Researcher: The target is a bacterial polymerase beta nucleotidyltransferase domain-containing protein: MRIVTTQYVGQLKTDPLPGDKTTLEDRSLAQITAILAEAFQDKSCSFYLFGSRATGTNNPVSDFDIAIETADDISGELSLAREHLEESNIPYIVDLVDLQATSSEFASKVQQEGFVLWRN

The starting binder is a nanobody, numbered sequentially along its chain: EVQLVESGGGLVQPGGSLRLSCAASGYTIIGFSMGWYRQAPGKGREFVAAISTGGSTNYADSVKGRFTISRDNSKNTVYLQMNSLRAEDTAVYYCAASLALLNRAIYWGQGTQVTVSS

The two are predicted to dock like this:
Amino acid sequence: MRIVTTQYVGQLKTDPLPGDKTTLEDRSLAQITAILAEAFQDKSCSFYLFGSRATGTNNPVSDFDIAIETADDISGELSLAREHLEESNIPYIVDLVDLQATSSEFASKVQQEGFVLWRN
Amino acid sequence: EVQLVESGGGLVQPGGSLRLSCAASGYTIIGFSMGWYRQAPGKGREFVAAISTGGSTNYADSVKGRFTISRDNSKNTVYLQMNSLRAEDTAVYYCAASLALLNRAIYWGQGTQVTVSS
């Protein structure tokens, strides 16, 4: 059961830490989120960050690997989102994966190891 | 980028009510957790209320039972209903947006003044 503690942002301990600024990675993830949220706003989806960034094994140039859990046909939304990501100034490769098109084992691994970004 | 614009502030007597609005433009707020912070003169910014992407809420102890945060994704807007206002609620109120993986706000509004005075 996914509970508030993993998606809980309401108890922000600080504004940006003293001496810290919003990183390029933070701004990029916000842009990715905005593009995906707009493209999929009419669909029932859950969005996961997976891969090296989710497991903490990433380096500064690692891709953003994002999985989409849904029962809907999202082929149109995927095409639109990929086009908008390509047109953006996001300096990372963003890999979008429809979990319906993967094995159940892969989908379970994503749900187990990934971080939920948001759900519609 | 998300732009956040607060409104609804003003002068109100103790015991009164105000509703603050935070209208987002640019992109939808659906993927963002939203929150309200406040800053009184000469003090640091403090957390007031937050609402997750899924609608779960959290409040500072000082406002529990008096304030209610809500979101309307179709209007791209977040609200703070403030009831039973007290002098110590006087502050500039800021809307903020954040992401589930971050323990900090990424976007901030300009602020709206709330003054509780007889």

Where does it sit?

Modeller: CDR1 and CDR3 lie along the target's helical stretch from Asp26 to Glu38. CDR3 also reaches target strand residues Leu49, Phe115 and Leu117, while CDR2 and the framework meet the target around Gly10. These structures are computed, so every binding effect is a prediction rather than a measurement.

Researcher: Binder Leu102, in CDR3, rests against target Asp26. Would you expect L102A to destabilise the complex?

Modeller: Yes, it is likely destabilised severely. No reliable pose emerges, perhaps because alanine is too short to cover the same surface.

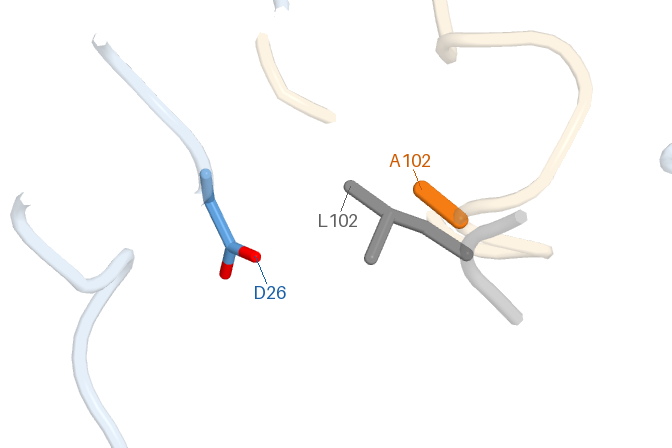
L102A overlaid on the earlier pose near target Asp26, with the old side chain gray, the new orange and target residues blue. Each close-up shows one of several predicted models, with close polar atoms joined by dashes; the discussion ignores those that don't recur across predictions.

Researcher: CDR3's Ile106 contacts target Thr22. Is the I106P variant a weaker or stronger partner?

Modeller: Much weaker, the prediction suggests, with no dependable placement. Proline restricts the backbone and may distort the loop.

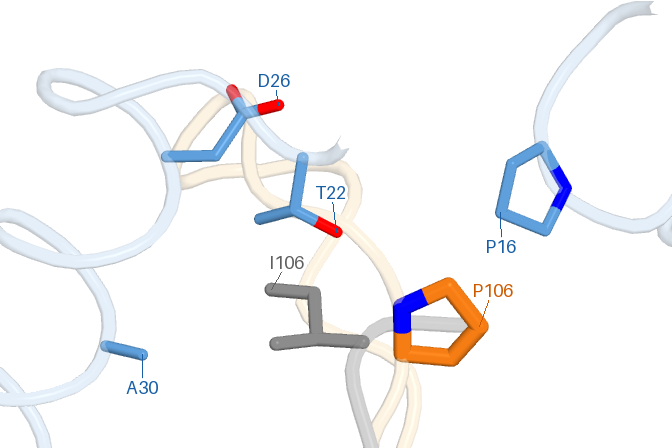
I106P overlaid on the earlier pose, near target Thr22, Asp26 and Ala30.

Researcher: CDR3's Ala100 sits against target Leu117. Is A100E expected to increase affinity?

Modeller: Yes, an increase is expected, and this becomes the baseline. The pose shifts, Glu100 only grazes target Val4 and Leu117, and binder Leu101 leaves target Leu49 and Phe115. Those contacts don't explain the gain.

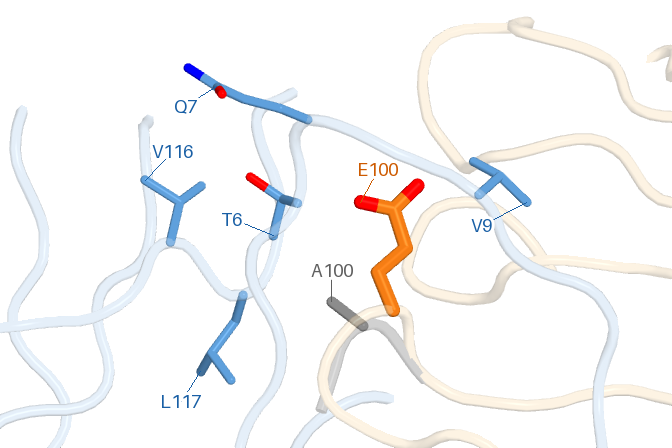
A100E near target Val9, Val116 and Leu117.

Researcher: Ser98, also in CDR3, touches target Leu12. Is S98L predicted to strengthen or weaken binding?

Modeller: Predicted to strengthen it greatly, so the baseline now carries both swaps. Leu98 merely brushes target Gly10, and binder Leu99 loses target Thr33. However, binder Thr28, Arg45 and Glu100 gain contacts with target Glu38, Pro16 and Val9, respectively. Leucine may act indirectly by reseating the loop.

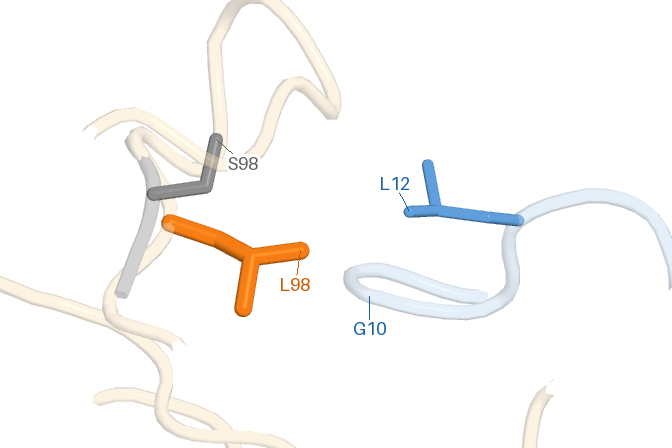
S98L near target Gly10 and Leu12.

Researcher: CDR3's Leu99 lies against Leu29 and Ala30 on the target helix. Should I worry about L99S?

Modeller: Yes, binding is predicted to worsen sharply, and the pose becomes uncertain. Small, polar serine probably leaves that hydrophobic patch uncovered.

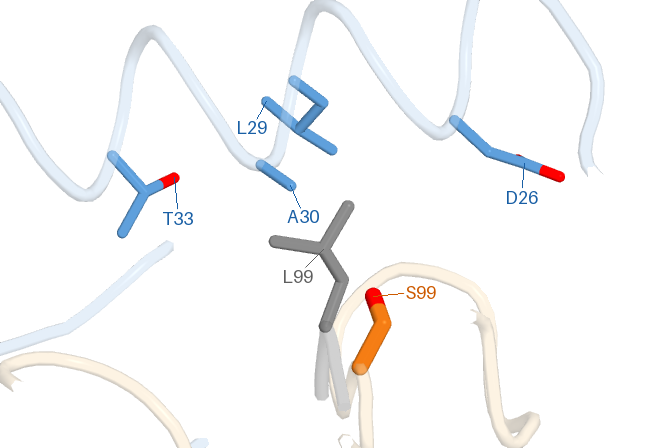
L99S near target Leu29, Ala30 and Thr33.

Researcher: Would L99W, putting tryptophan against the same two residues, destabilise the complex?

Modeller: Yes, substantial destabilisation is likely, again without a trustworthy pose. Tryptophan is hydrophobic but much bulkier, so shape presumably matters too.

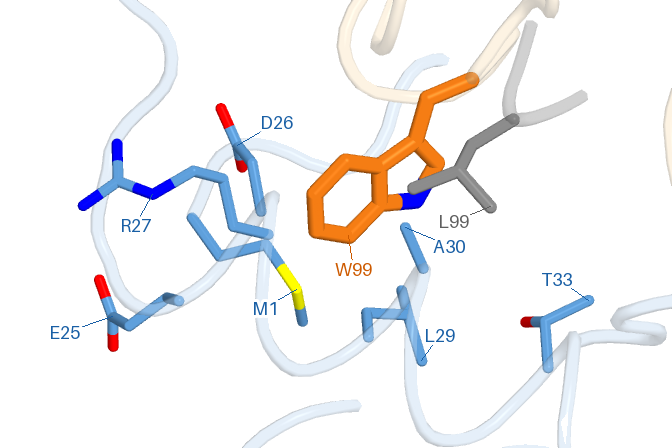
L99W overlaid on the earlier pose, near target Asp26, Leu29 and Ala30.

Researcher: In this baseline, binder Leu102 touches target Met1, Ile3 and Asp26. Does L102H make a weaker or stronger partner?

Modeller: Far weaker, it appears from the prediction. His102 hydrogen-bonds to target Asp26, but the pose shifts. Despite new contacts elsewhere, binder Leu101 loses target Ile3 and its backbone hydrogen bond with target Val4. One polar bond seems a poor trade for that packing.

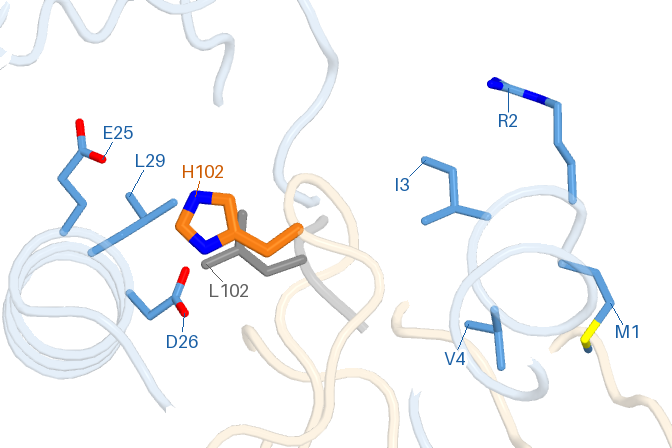
L102H near target Met1, Ile3, Val4 and Asp26.

Researcher: Is L102S, replacing that same leucine, expected to increase affinity?

Modeller: No; a large decrease is expected. Ser102 hardly reaches target Asp26, binder Leu101 loses the same two interactions, and framework Tyr37 leaves target Leu12. With alanine and histidine, this suggests leucine's nonpolar bulk helps hold CDR3 against the target's N-terminus.

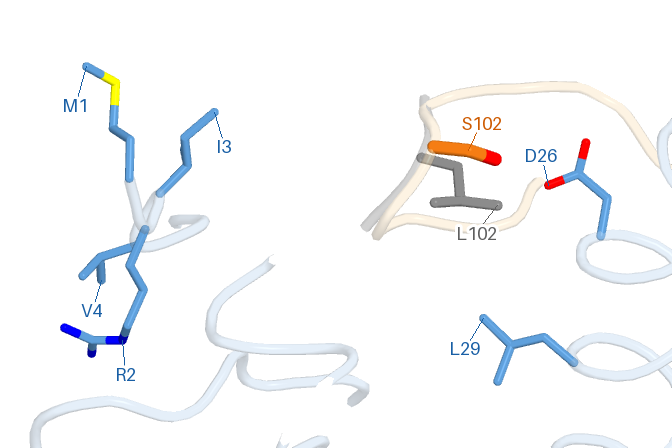
L102S near target Met1, Ile3, Val4 and Asp26.

Researcher: CDR1's Gly31 lightly touches target Thr33, Ala37 and Trp118. Is G31W predicted to strengthen or weaken binding?

Modeller: Predicted to weaken it heavily, with no convincing pose. The large indole ring probably lacks room so close to the helix.

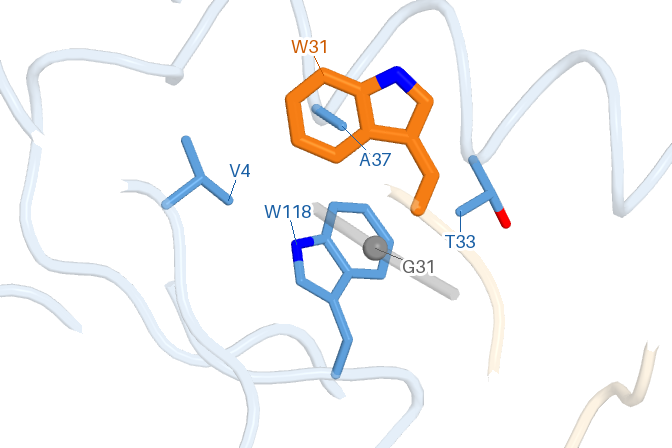
G31W near target Thr33, Ala37 and Trp118.

Researcher: CDR3's Arg104 contacts target Thr22 and forms a salt bridge with target Asp26. Might R104Y wreck binding?

Modeller: Yes, predicted binding falls steeply, and the binder has no clear placement. Neutral tyrosine cannot replace the charge pairing, which is a plausible cause.

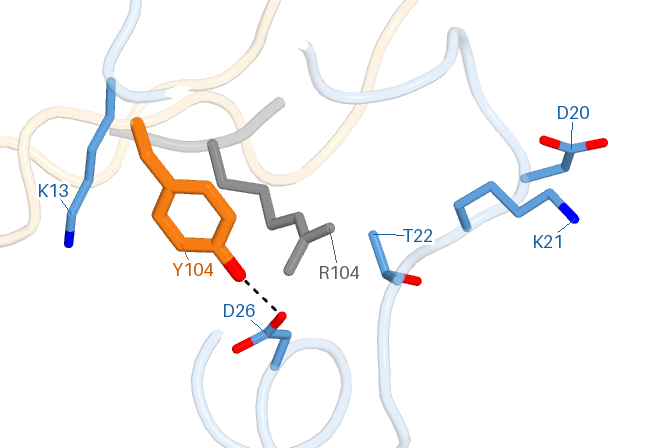
R104Y near target Lys21, Thr22 and Asp26.

Researcher: CDR1's Thr28 rests on target Ala37 and Glu38. Would you expect T28E to destabilise the complex?

Modeller: Yes, it is likely much less stable. Glu28 keeps both contacts and adds target Gln41, but binder Arg45 loses target Pro16 and binder Leu102 loses target Ile3. Repulsion from the target's Glu38 may outweigh the extra reach.

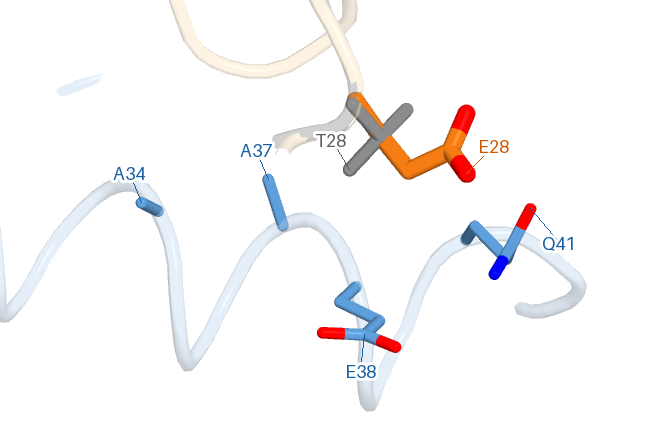
T28E near target Ala37, Glu38 and Gln41.

Researcher: Back at binder Leu99, against target Leu29 and Ala30, is L99Y a weaker or stronger partner?

Modeller: Much weaker, by the prediction, and the pose is unresolved. As with tryptophan, a rigid ring may fit poorly where a branched chain sits.

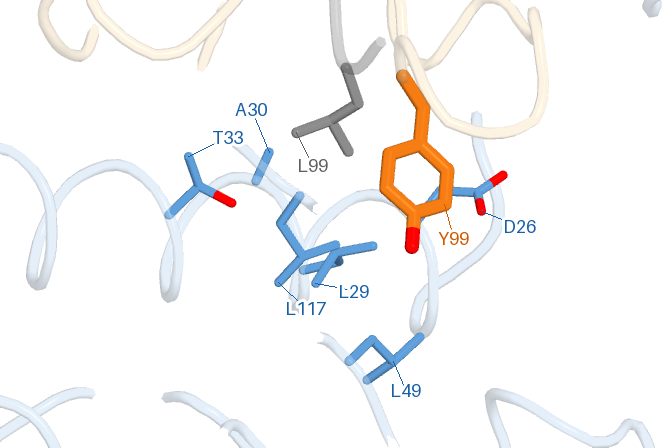
L99Y near target Leu29, Ala30, Thr33 and Leu117.

Researcher: Binder Tyr107, in CDR3, lies against target Ala30. Is Y107K expected to increase affinity?

Modeller: No; a major decrease is expected. Lys107 makes no lasting contact and the pose moves. Binder Arg45 loses target Pro16, while binder Leu101 loses target Leu49 and its backbone bond with target Val4. The ring may brace the wider interface.

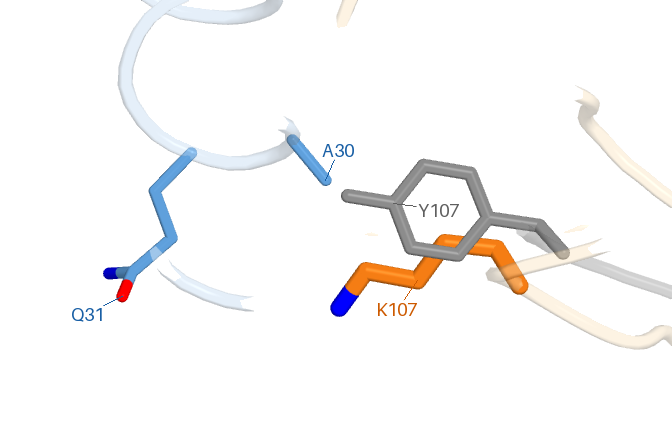
Y107K near target Ala30 and Gln31.

Researcher: Is L99Q, putting an amide where leucine meets target Leu29 and Ala30, predicted to strengthen or weaken binding?

Modeller: Predicted to weaken it greatly, leaving no credible pose. Glutamine is similar in size but polar. Taken together, the swaps here suggest a need for both leucine's shape and its hydrophobicity.

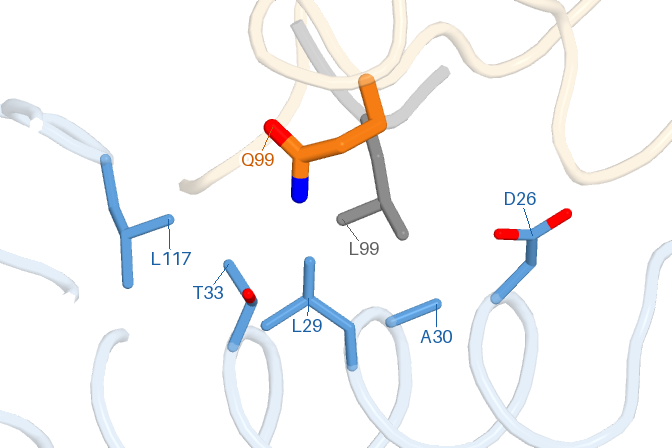
L99Q near target Leu29, Ala30 and Thr33.

Researcher: Binder Ile106 now touches target Thr22 and Ala30. Should I worry about I106R?

Modeller: Yes, binding is predicted to suffer badly, with no settled pose. Arginine, like proline, gives up isoleucine's branched nonpolar shape, which this spot may need.

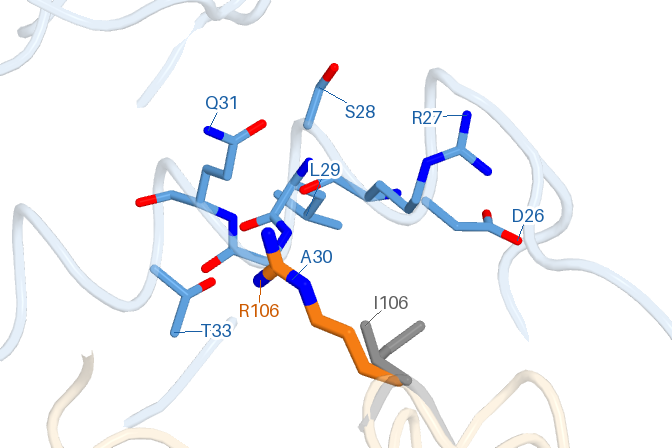
I106R overlaid on the earlier pose, near target Asp26, Arg27 and Ala30.

Researcher: Binder Gly31 skims target Thr33, Ala37 and Trp118. Would you expect G31A to destabilise the complex?

Modeller: No, the complex is likely stabilised, and this step updates the baseline. Ala31 packs against target Thr33 and Ala34. Binder Tyr27 gains target Ile35, and binder Ile30 gains packing and a backbone hydrogen bond with target Trp118, although binder Thr28, Phe32 and Thr53 each lose a contact. A methyl group seems to fill a space too small for tryptophan.

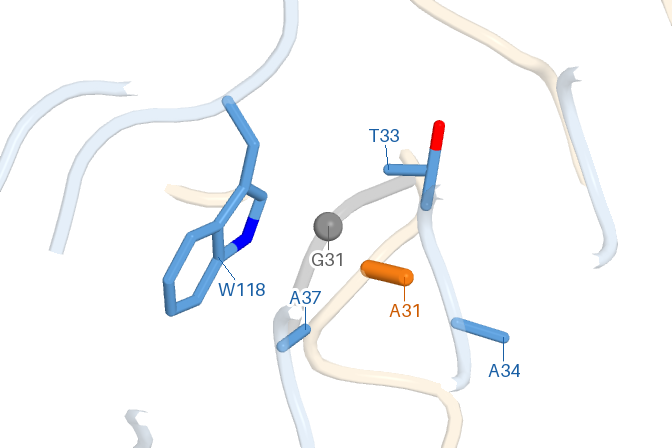
G31A near target Thr33, Ala34, Ala37 and Trp118.

Researcher: Which design comes out best overall?

Modeller: G31A+S98L+A100E, predicted to bind far better than the start, with a confidently modelled interface: EVQLVESGGGLVQPGGSLRLSCAASGYTIIAFSMGWYRQAPGKGREFVAAISTGGSTNYADSVKGRFTISRDNSKNTVYLQMNSLRAEDTAVYYCAALLELLNRAIYWGQGTQVTVSS

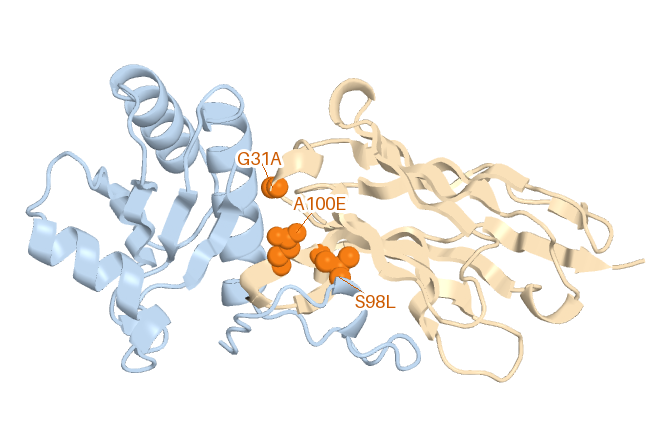
The final complex, with the target pale blue, the binder pale orange and the changed side chains as orange spheres.

Researcher: So what does this target want from a binder?

Modeller: The predictions favor a closely fitted, mostly nonpolar CDR3. That means Leu99 against target Leu29, Ala30 and Thr33, Leu102 against target Met1, Asp26 and Leu29, and both Ile106 and Tyr107 against target Ala30. Positively charged Arg104 pairs with target Asp26. Binder Leu101, never itself swapped, contacts target Ile3, Leu49, Phe115 and Leu117 and bonds to the backbone of target Val4.

They also favor binder Leu98, which ends up against target Leu12, and Glu100, though the reason for that glutamate is unclear. In CDR1, they favor a small alanine at 31 against the helix.

The predictions argue against small or polar replacements for binder Leu99 and Leu102, bulky rings at 99 or 31, proline or arginine at 106, lysine at 107, tyrosine in place of Arg104, and an acidic residue at 28 beside target Glu38.